# Editing a minibinder against Pseudomonas aeruginosa lactoylglutathione lyase

A target phenylalanine, lying between a hydrophobic patch and an acidic loop, marked the site on Pseudomonas aeruginosa lactoylglutathione lyase where a 64-residue minibinder laid its first and third helices. All structures and binding outcomes here were computed, not measured.

Target sequence: MSFNTEVQPGICMEPDAITQEYVFNHTMLRVKDPKRSLDFYSRVLGMRLLRRLDFEEGRFSLYFLAMTRGEEVPDAVDERQRYTFGRQSVLELTHNWGSESDDSQYHNGNQDPRGFGHICFSVPDLVAACERFETLGVNFVKPLDRGMKNVAFISDPDGYWVEIVQASLNGEMGRG

Starting binder sequence: MSRPLTPEEALRIFYLSKHAFDETQGLRPAGRRRVRAALRRVEDLDDIREVYRLYFEIEARERR

Here is the predicted structure of the unmutated complex.
Amino acid sequence: MSFNTEVQPGICMEPDAITQEYVFNHTMLRVKDPKRSLDFYSRVLGMRLLRRLDFEEGRFSLYFLAMTRGEEVPDAVDERQRYTFGRQSVLELTHNWGSESDDSQYHNGNQDPRGFGHICFSVPDLVAACERFETLGVNFVKPLDRGMKNVAFISDPDGYWVEIVQASLNGEMGRG
Amino acid sequence: MSRPLTPEEALRIFYLSKHAFDETQGLRPAGRRRVRAALRRVEDLDDIREVYRLYFEIEARERR
């Protein structure tokens, strides 16, 4: 199979110019226990909580997290709202109150019927990151393979898969 | 409430309505239709409170 990365069946080569101002803002995950999820995404992956919203009417809370290294994050509520919904790569966690005491589990997309797969964090040093995750007691779905320098999968407290890669190595995956 | 919504109220209704819509996917078809019909008529926070009252009532009945 020969790939030209920009010309493929189905791709629109001339999207409407107005879409150049669109932003892929966030992905939402339902979580059973936000205390555990916030610990994982902040302590293990270094995300910062940007906003928490509580809705008594619906008995749920929303948590918005992002990687904000070197960015100035506004303190004023209205500016914080615009910042959170104006940037890329926000993770939204939805907590339906009481789910932490429920025996059920959310489907992660990786058993039949399959669908959603994972989210991904790139790290500057994949080997060092995985060693650190082991030290922190993080659960691995797929440990870093010895023969191929490419990818590990860890899971969050709800079993959602998180892919870990090193961008500087991805172009050389599959060479062996 | 019959007076104009504040920006804060409008934002809260937006999040509440979005969440309610998403959660109706877990209801049986008849219950889902009832909640969505109520959701289409939301104009203020009192309306959305009724949507959730209906939602939780139906969801509890559909659960064993």
């Amino acid at each position: 199979m020969s790939f030209n990365t920009e010309v493929q069946p189905g791709i629109c080569m001339e999207p409407d110019a107005i879409t150049q101002e669109y932003v892929f803002n966030h992905t939402m995950l339902r979580v059973k226990d936000p205390k555990r999820s916030l610990d994982f995404y902040s302590r293990v992956l270094g995300m910062r909580l940007l906003r928490r919203l509580d809705f008594e009417e619906g008995r749920f809370s929303l948590y918005f997290l992002a990687m904000t290294r070197g960015e100035e994050v506004p303190d004023a509520v209205d500016e914080r709202q615009r910042y959170t919904f104006g940037r890329q790569s926000v993770l939204e966690l939805t907590h339906n109150w009481g789910s932490e005491s429920d025996d059920s589990q959310y489907h992660n997309g990786n058993q039949d019927p399959r669908g959603f797969g994972h989210i991904c964090f790139s790290v500057p040093d994949l080997v060092a990151a995985c060693e650190r995750f082991e030290t922190l007691g993080v659960n691995f779905v797929k440990p870093l393979d010895r023969g191929m320098k490419n990818v590990a999968f860890i899971s969050d407290p709800d079993g959602y898969w998180v892919e870990i890669v090193q961008a500087s190595l991805n172009g050389e995956m599959g060479r062996g | 409430m019959s007076r104009p919504l504040t920006p804060e109220e409008a934002l809260r209704i937006f999040y509440l309505s979005k969440h309610a819509f998403d959660e109706t996917q877990g209801l049986r078809p008849a219950g889902r239709r009832r909640v969505r019909a109520a959701l289409r008529r939301v104009e203020d926070l009192d309306d959305i409170r009724e949507v959730y009252r209906l939602y939780f009532e139906i969801e509890a009945r559909e659960r064993r």

Each mutant was built on and compared with the reference, meaning the best design up to that point. Edits always refer to the binder.

## p.Tyr52Phe

The edit p.Tyr52Phe was predicted to be a neutral change. In helix 3, either ring rested against target Glu57 and Gly58, suggesting that the hydroxyl added little in this setting. The starting design remained the reference.

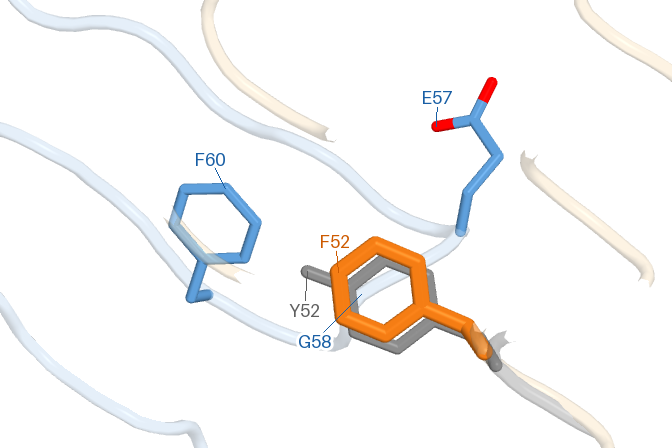
Binder p.Tyr52Phe near target Glu57, Gly58 and Phe60, with the old side chain gray, the new one orange and target residues blue. Here and below, any dashes link polar atoms that lie close in one sampled model; the text counts only contacts that most of the models share.

## p.Leu16Tyr + p.Glu23Trp

With p.Leu16Tyr + p.Glu23Trp installed, the binder was modelled as equivalent, and neither edit was kept. In helix 1, Tyr16 retained leucine's contacts with target Phe55, Glu57 and Phe60 and added hydrogen bonds to the backbone of target Glu56 and Glu57. Trp23 lay against target Arg30 and Asn96, giving up glutamate's salt bridge and hydrogen bond, while binder Asp22 paired with that arginine instead. Gains and losses may have cancelled.

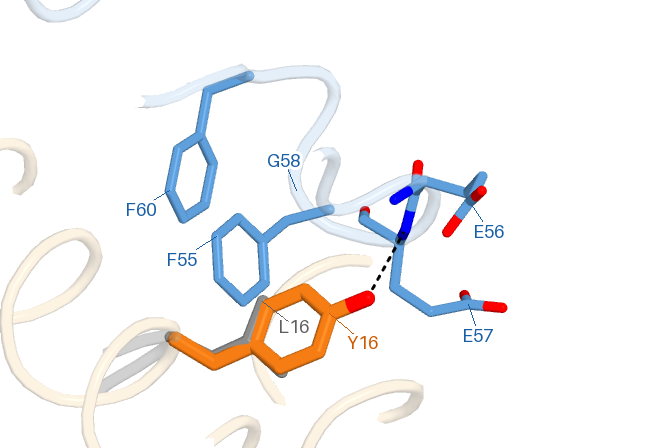
Binder p.Leu16Tyr with target Phe55, Glu56, Glu57 and Phe60.

## p.Leu11Glu + p.Phe21Trp

Mutant p.Leu11Glu + p.Phe21Trp behaved in the predictions like the reference, which stayed unchanged. Binder Leu11 in helix 1 had leaned on target Gln81, whereas glutamate hydrogen-bonded to it and formed a salt bridge with target Arg51. Binder position 21 made no lasting contact with either ring. The added polar bonds brought no evident benefit in this pairing.

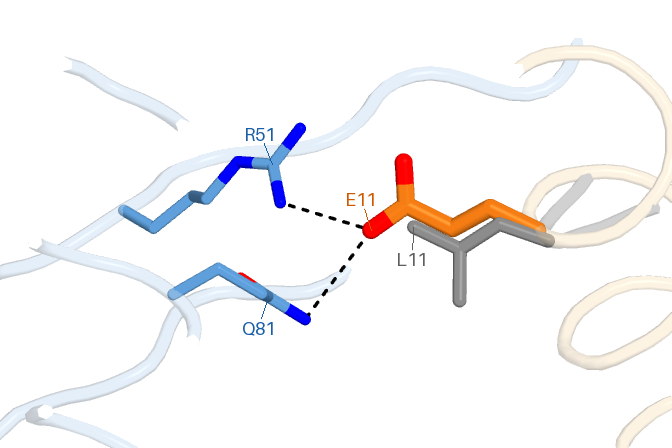
Binder p.Leu11Glu with target Arg51 and Gln81.

## p.His19Gln

With p.His19Gln, affinity was expected to decrease, and the edit was dropped. Like histidine, glutamine at this helix 1 position touched target Phe60 and hydrogen-bonded to target Asn96, but binder Glu23 lost its own bond to that asparagine. The flat, compact imidazole may have organized this corner better than a flexible amide.

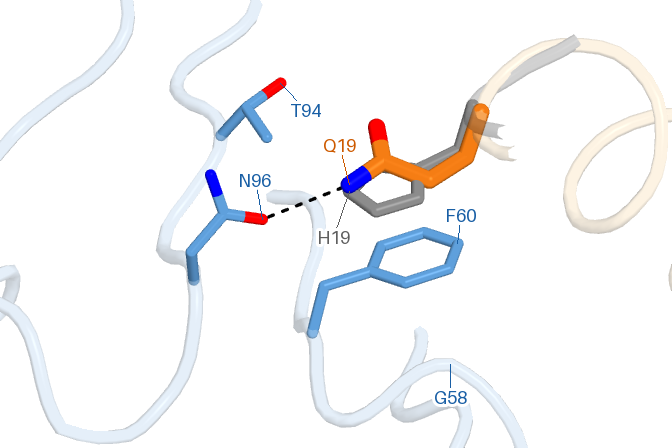
Binder p.His19Gln with target Phe60, Thr94 and Asn96.

## p.Asp22Glu + p.Tyr52Asn

As modelled, p.Asp22Glu + p.Tyr52Asn was a non-event for binding and was not carried forward. Binder Asp22 in helix 1 had only grazed target Arg30, and the longer glutamate merely brushed target Met28 and Arg30. The smaller Asn52 stayed against target Glu57 but no longer reached Gly58. Binder Arg12 exchanged its hydrogen bond to the backbone of target Asp54 for a salt bridge with target Glu56.

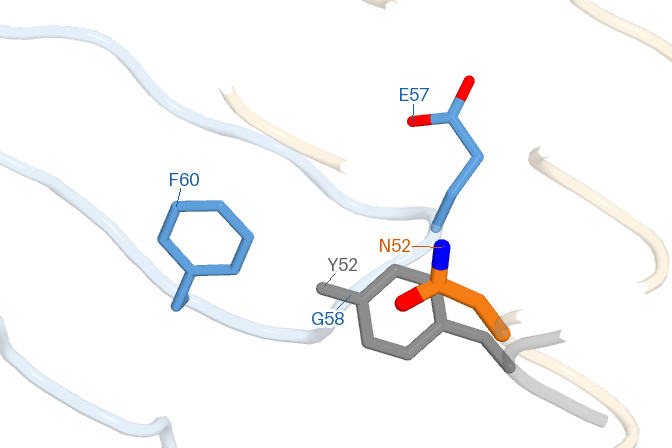
Binder p.Tyr52Asn with target Glu57, Gly58 and Phe60.

## p.Leu11Ala + p.Arg12Ile + p.Tyr52Leu

The combination p.Leu11Ala + p.Arg12Ile + p.Tyr52Leu gave a far worse predicted binder and was discarded. It could not be placed reliably on the target, so its contacts were unknown. In the reference, binder Arg12 in helix 1 had bonded to the backbone of target Asp54, covered Phe55 and paired with Glu57. An isoleucine side chain could supply neither polar interaction, a plausible cause of the decline, although the smaller residues at binder positions 11 and 52 may have shared the blame.

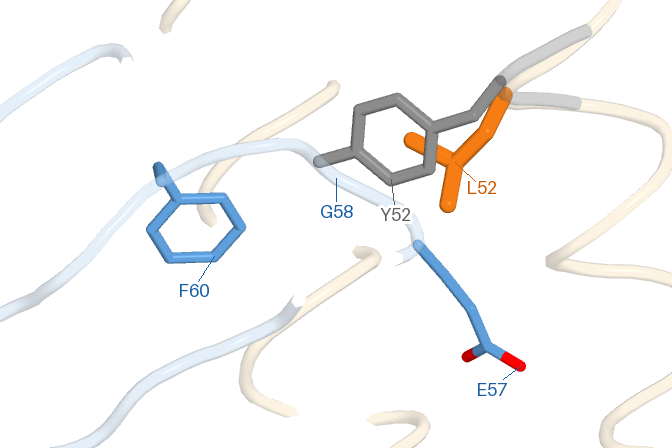
Binder p.Tyr52Leu with target Glu57, Gly58 and Phe60.

## p.Leu11Glu + p.Leu16Met

Carrying p.Leu11Glu + p.Leu16Met, the binder was predicted to be superior and became the reference. Binder Glu11 formed a salt bridge with target Arg51 and both touched and hydrogen-bonded to target Gln81, which lost its bond to binder Tyr15. Met16 took over leucine's place against target Phe55, Glu57 and Phe60. The new charge pair looked the likelier source of the gain, but this mutant alone could not separate the edits.

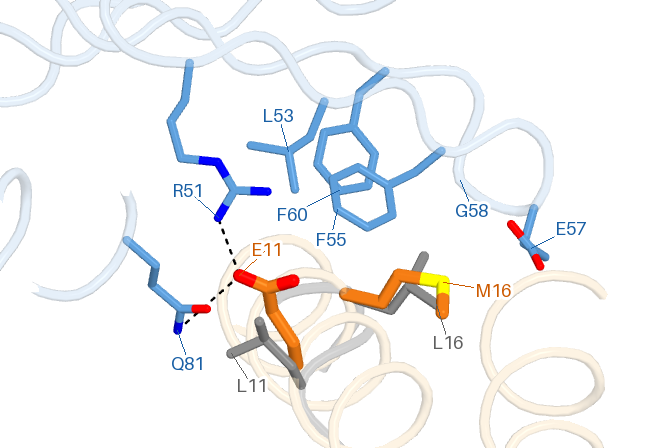
Binder p.Leu11Glu + p.Leu16Met with target Arg51, Phe55, Glu57, Phe60 and Gln81.

## p.Tyr52Phe

On this reference, p.Tyr52Phe behaved as a compromised binder in the predictions and was set aside. The ring still met target Glu57 and Gly58. Farther away, binder Glu11 lost its packing against target Gln81, and binder Glu23 its hydrogen bond to target Asn96. The local contacts did not explain why a previously neutral edit now did harm.

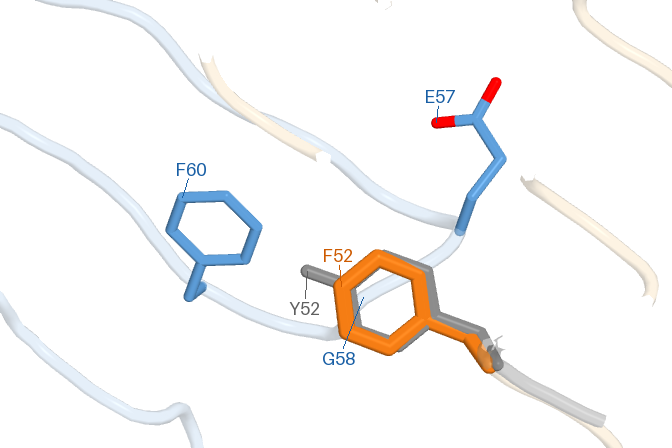
Binder p.Tyr52Phe with target Glu57, Gly58 and Phe60.

## p.Met16Leu

After the reversion p.Met16Leu, affinity was expected to stay put, and the reference kept methionine. Both side chains covered target Phe55, Glu57 and Phe60. Their equivalence pointed to binder Glu11 as the main source of the earlier gain. Its neutral showing alongside p.Phe21Trp might then have reflected a cost of the tryptophan, which was never tested alone.

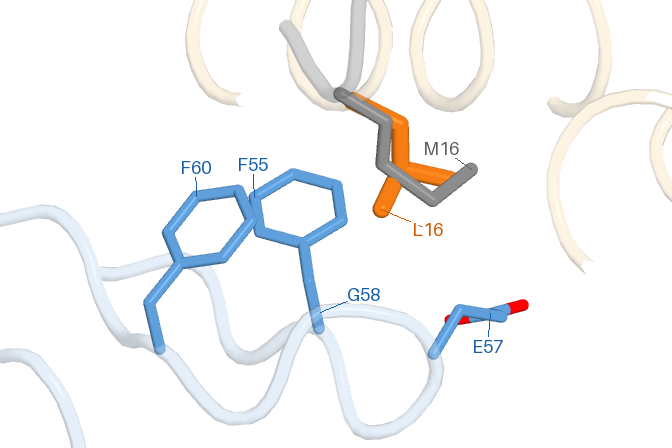
Binder p.Met16Leu with target Phe55, Glu57 and Phe60.

## p.Tyr15Phe + p.Arg33Ala + p.Tyr52Phe

By the computed comparison, p.Tyr15Phe + p.Arg33Ala + p.Tyr52Phe made little difference to binding, and the reference stood. Phe15 in helix 1 stayed in the patch formed by target Leu53, Phe55, Leu62, Phe64 and Phe85, and also touched Gln81. Binder position 33, in helix 2, had no stable partner on the target before or after. Phe52 reached target Phe60, while binder Met16 lost contact with target Glu57. Small opposing effects could have been hidden.

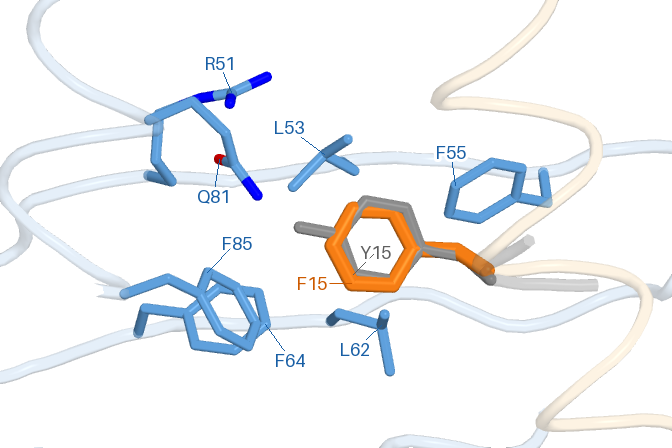
Binder p.Tyr15Phe with target Leu53, Phe55, Leu62, Phe64, Gln81 and Phe85.

## p.His19Trp + p.Phe56Tyr

The pair p.His19Trp + p.Phe56Tyr was predicted to bind far worse and was rejected. Trp19 preserved histidine's contacts with target Phe60 and Asn96, but binder Met16 came away from that phenylalanine, and binder Glu23 lost its bonds to target Arg30 and Asn96. In helix 3, Tyr56 hydrogen-bonded to the backbone of target Gly58, where phenylalanine had lain against Gly58 and Arg59. The bulky indole may have displaced its neighbors, though the lost helix 3 packing could also have mattered.

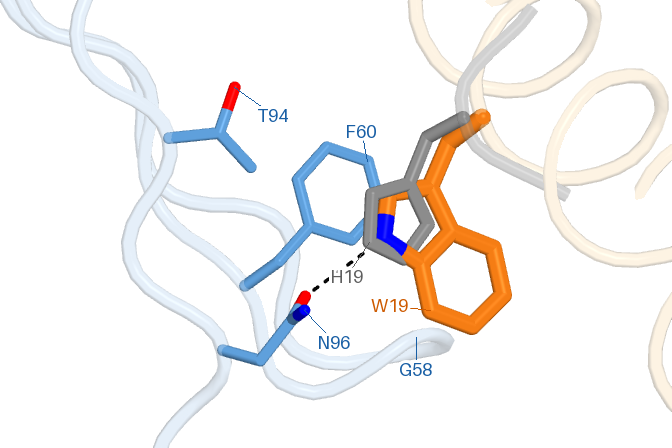
Binder p.His19Trp with target Phe60, Thr94 and Asn96.

## p.Tyr15Phe + p.Arg49His

With p.Tyr15Phe + p.Arg49His in place, the modelled binder was inferior and was not retained. Phe15 still occupied the hydrophobic patch. His49 in helix 3 touched and hydrogen-bonded to target Glu57 but lacked arginine's salt bridge. That glutamate also lost its salt bridge with binder Arg12 and its contact with binder Met16. Since histidine is shorter and mostly uncharged, poorer charge pairing at the acidic loop was a reasonable explanation.

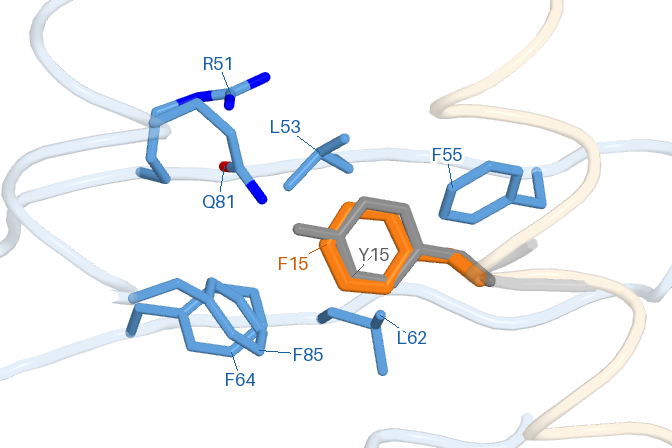
Binder p.Tyr15Phe with target Leu53, Phe55, Leu62, Phe64 and Phe85.

## p.Tyr15Phe

Mutant p.Tyr15Phe behaved as a slightly improved binder in the predictions and became the reference. The ring kept its contacts with target Leu53, Phe55, Leu62, Phe64 and Phe85, although binder Glu11 no longer packed against target Gln81. Tyrosine had already lost its hydrogen bond to that glutamine, so removing the hydroxyl may have spared the cost of burying an unpaired polar group. This result also implicated p.Arg49His in the preceding decline.

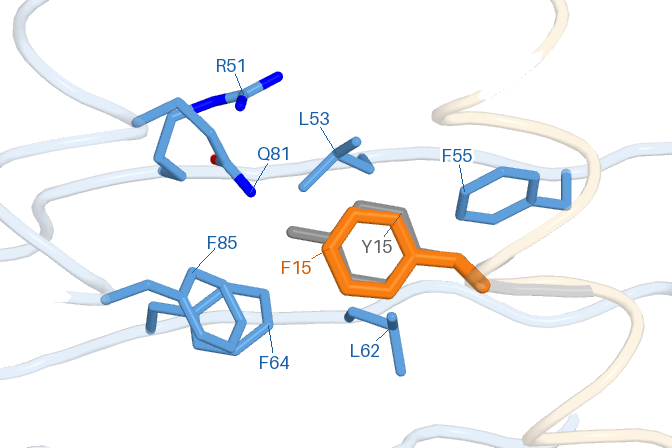
Binder p.Tyr15Phe among target Leu53, Phe55, Leu62, Phe64, Gln81 and Phe85.

## p.Lys18Arg + p.Ile48Met + p.Tyr52Phe

With p.Lys18Arg + p.Ile48Met + p.Tyr52Phe, affinity was expected to increase, and all three edits were kept. Arg18 in helix 1 maintained lysine's salt bridge with target Glu92, while position 48 in helix 3 had no persistent target contact either way. Phe52 added target Phe60 to its contacts with Glu57 and Gly58, and binder Glu11 settled back against target Gln81. Aromatic packing or the broader guanidinium group might have helped, but no edit could be credited alone, especially given the mixed history of p.Tyr52Phe.

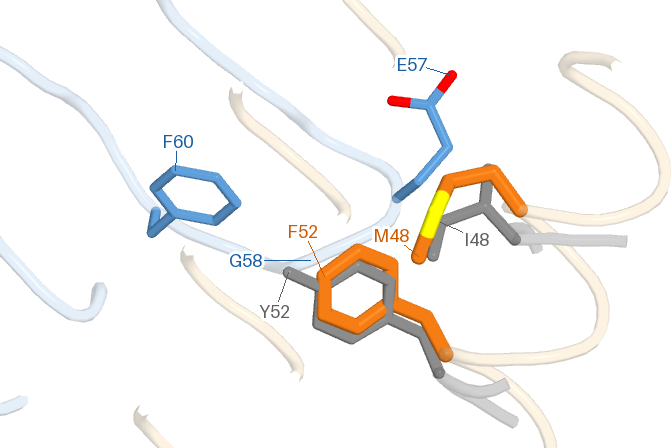
Binder p.Ile48Met + p.Tyr52Phe with target Glu57, Gly58 and Phe60.

## The final design and the target's preferences

The best design carried p.Leu11Glu + p.Tyr15Phe + p.Leu16Met + p.Lys18Arg + p.Ile48Met + p.Tyr52Phe. It was predicted to bind far better than the start, with a confidently modelled interface.

Final binder sequence: MSRPLTPEEAERIFFMSRHAFDETQGLRPAGRRRVRAALRRVEDLDDMREVFRLYFEIEARERR

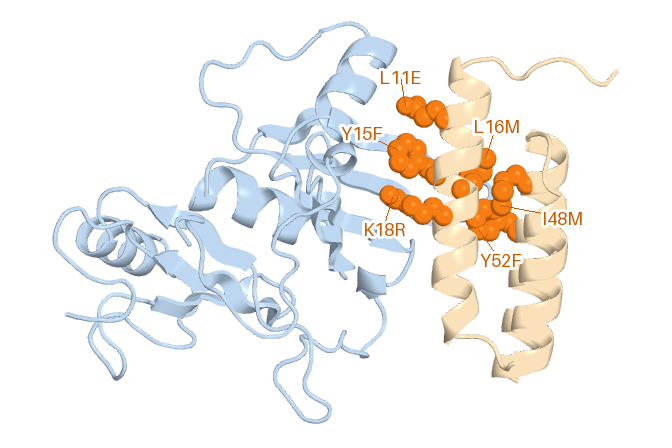
The final complex, with the target pale blue, the binder pale orange and side chains differing from the start as orange spheres.

The predictions favored a hydrophobic center on binder helix 1. Phenylalanine at position 15 was slightly preferred for the patch around target Phe55, and methionine or leucine served equally at 16. Polar binder residues surrounded this center: Glu11 met target Arg51 and Gln81, Arg12 met target Asp54 and Glu57, Arg18 met target Glu92, His19 met target Phe60 and Asn96, and Glu23 met target Arg30 and Asn96.

On helix 3, the favored designs kept Arg49 beside target Glu57 and Phe56 against target Gly58 and Arg59, while the value of phenylalanine at 52 depended on the other edits. The predictions argued against glutamine at 19 and, less certainly because they came in combinations, against removing the positive charge at 12 or 49, or pairing tryptophan at 19 with tyrosine at 56.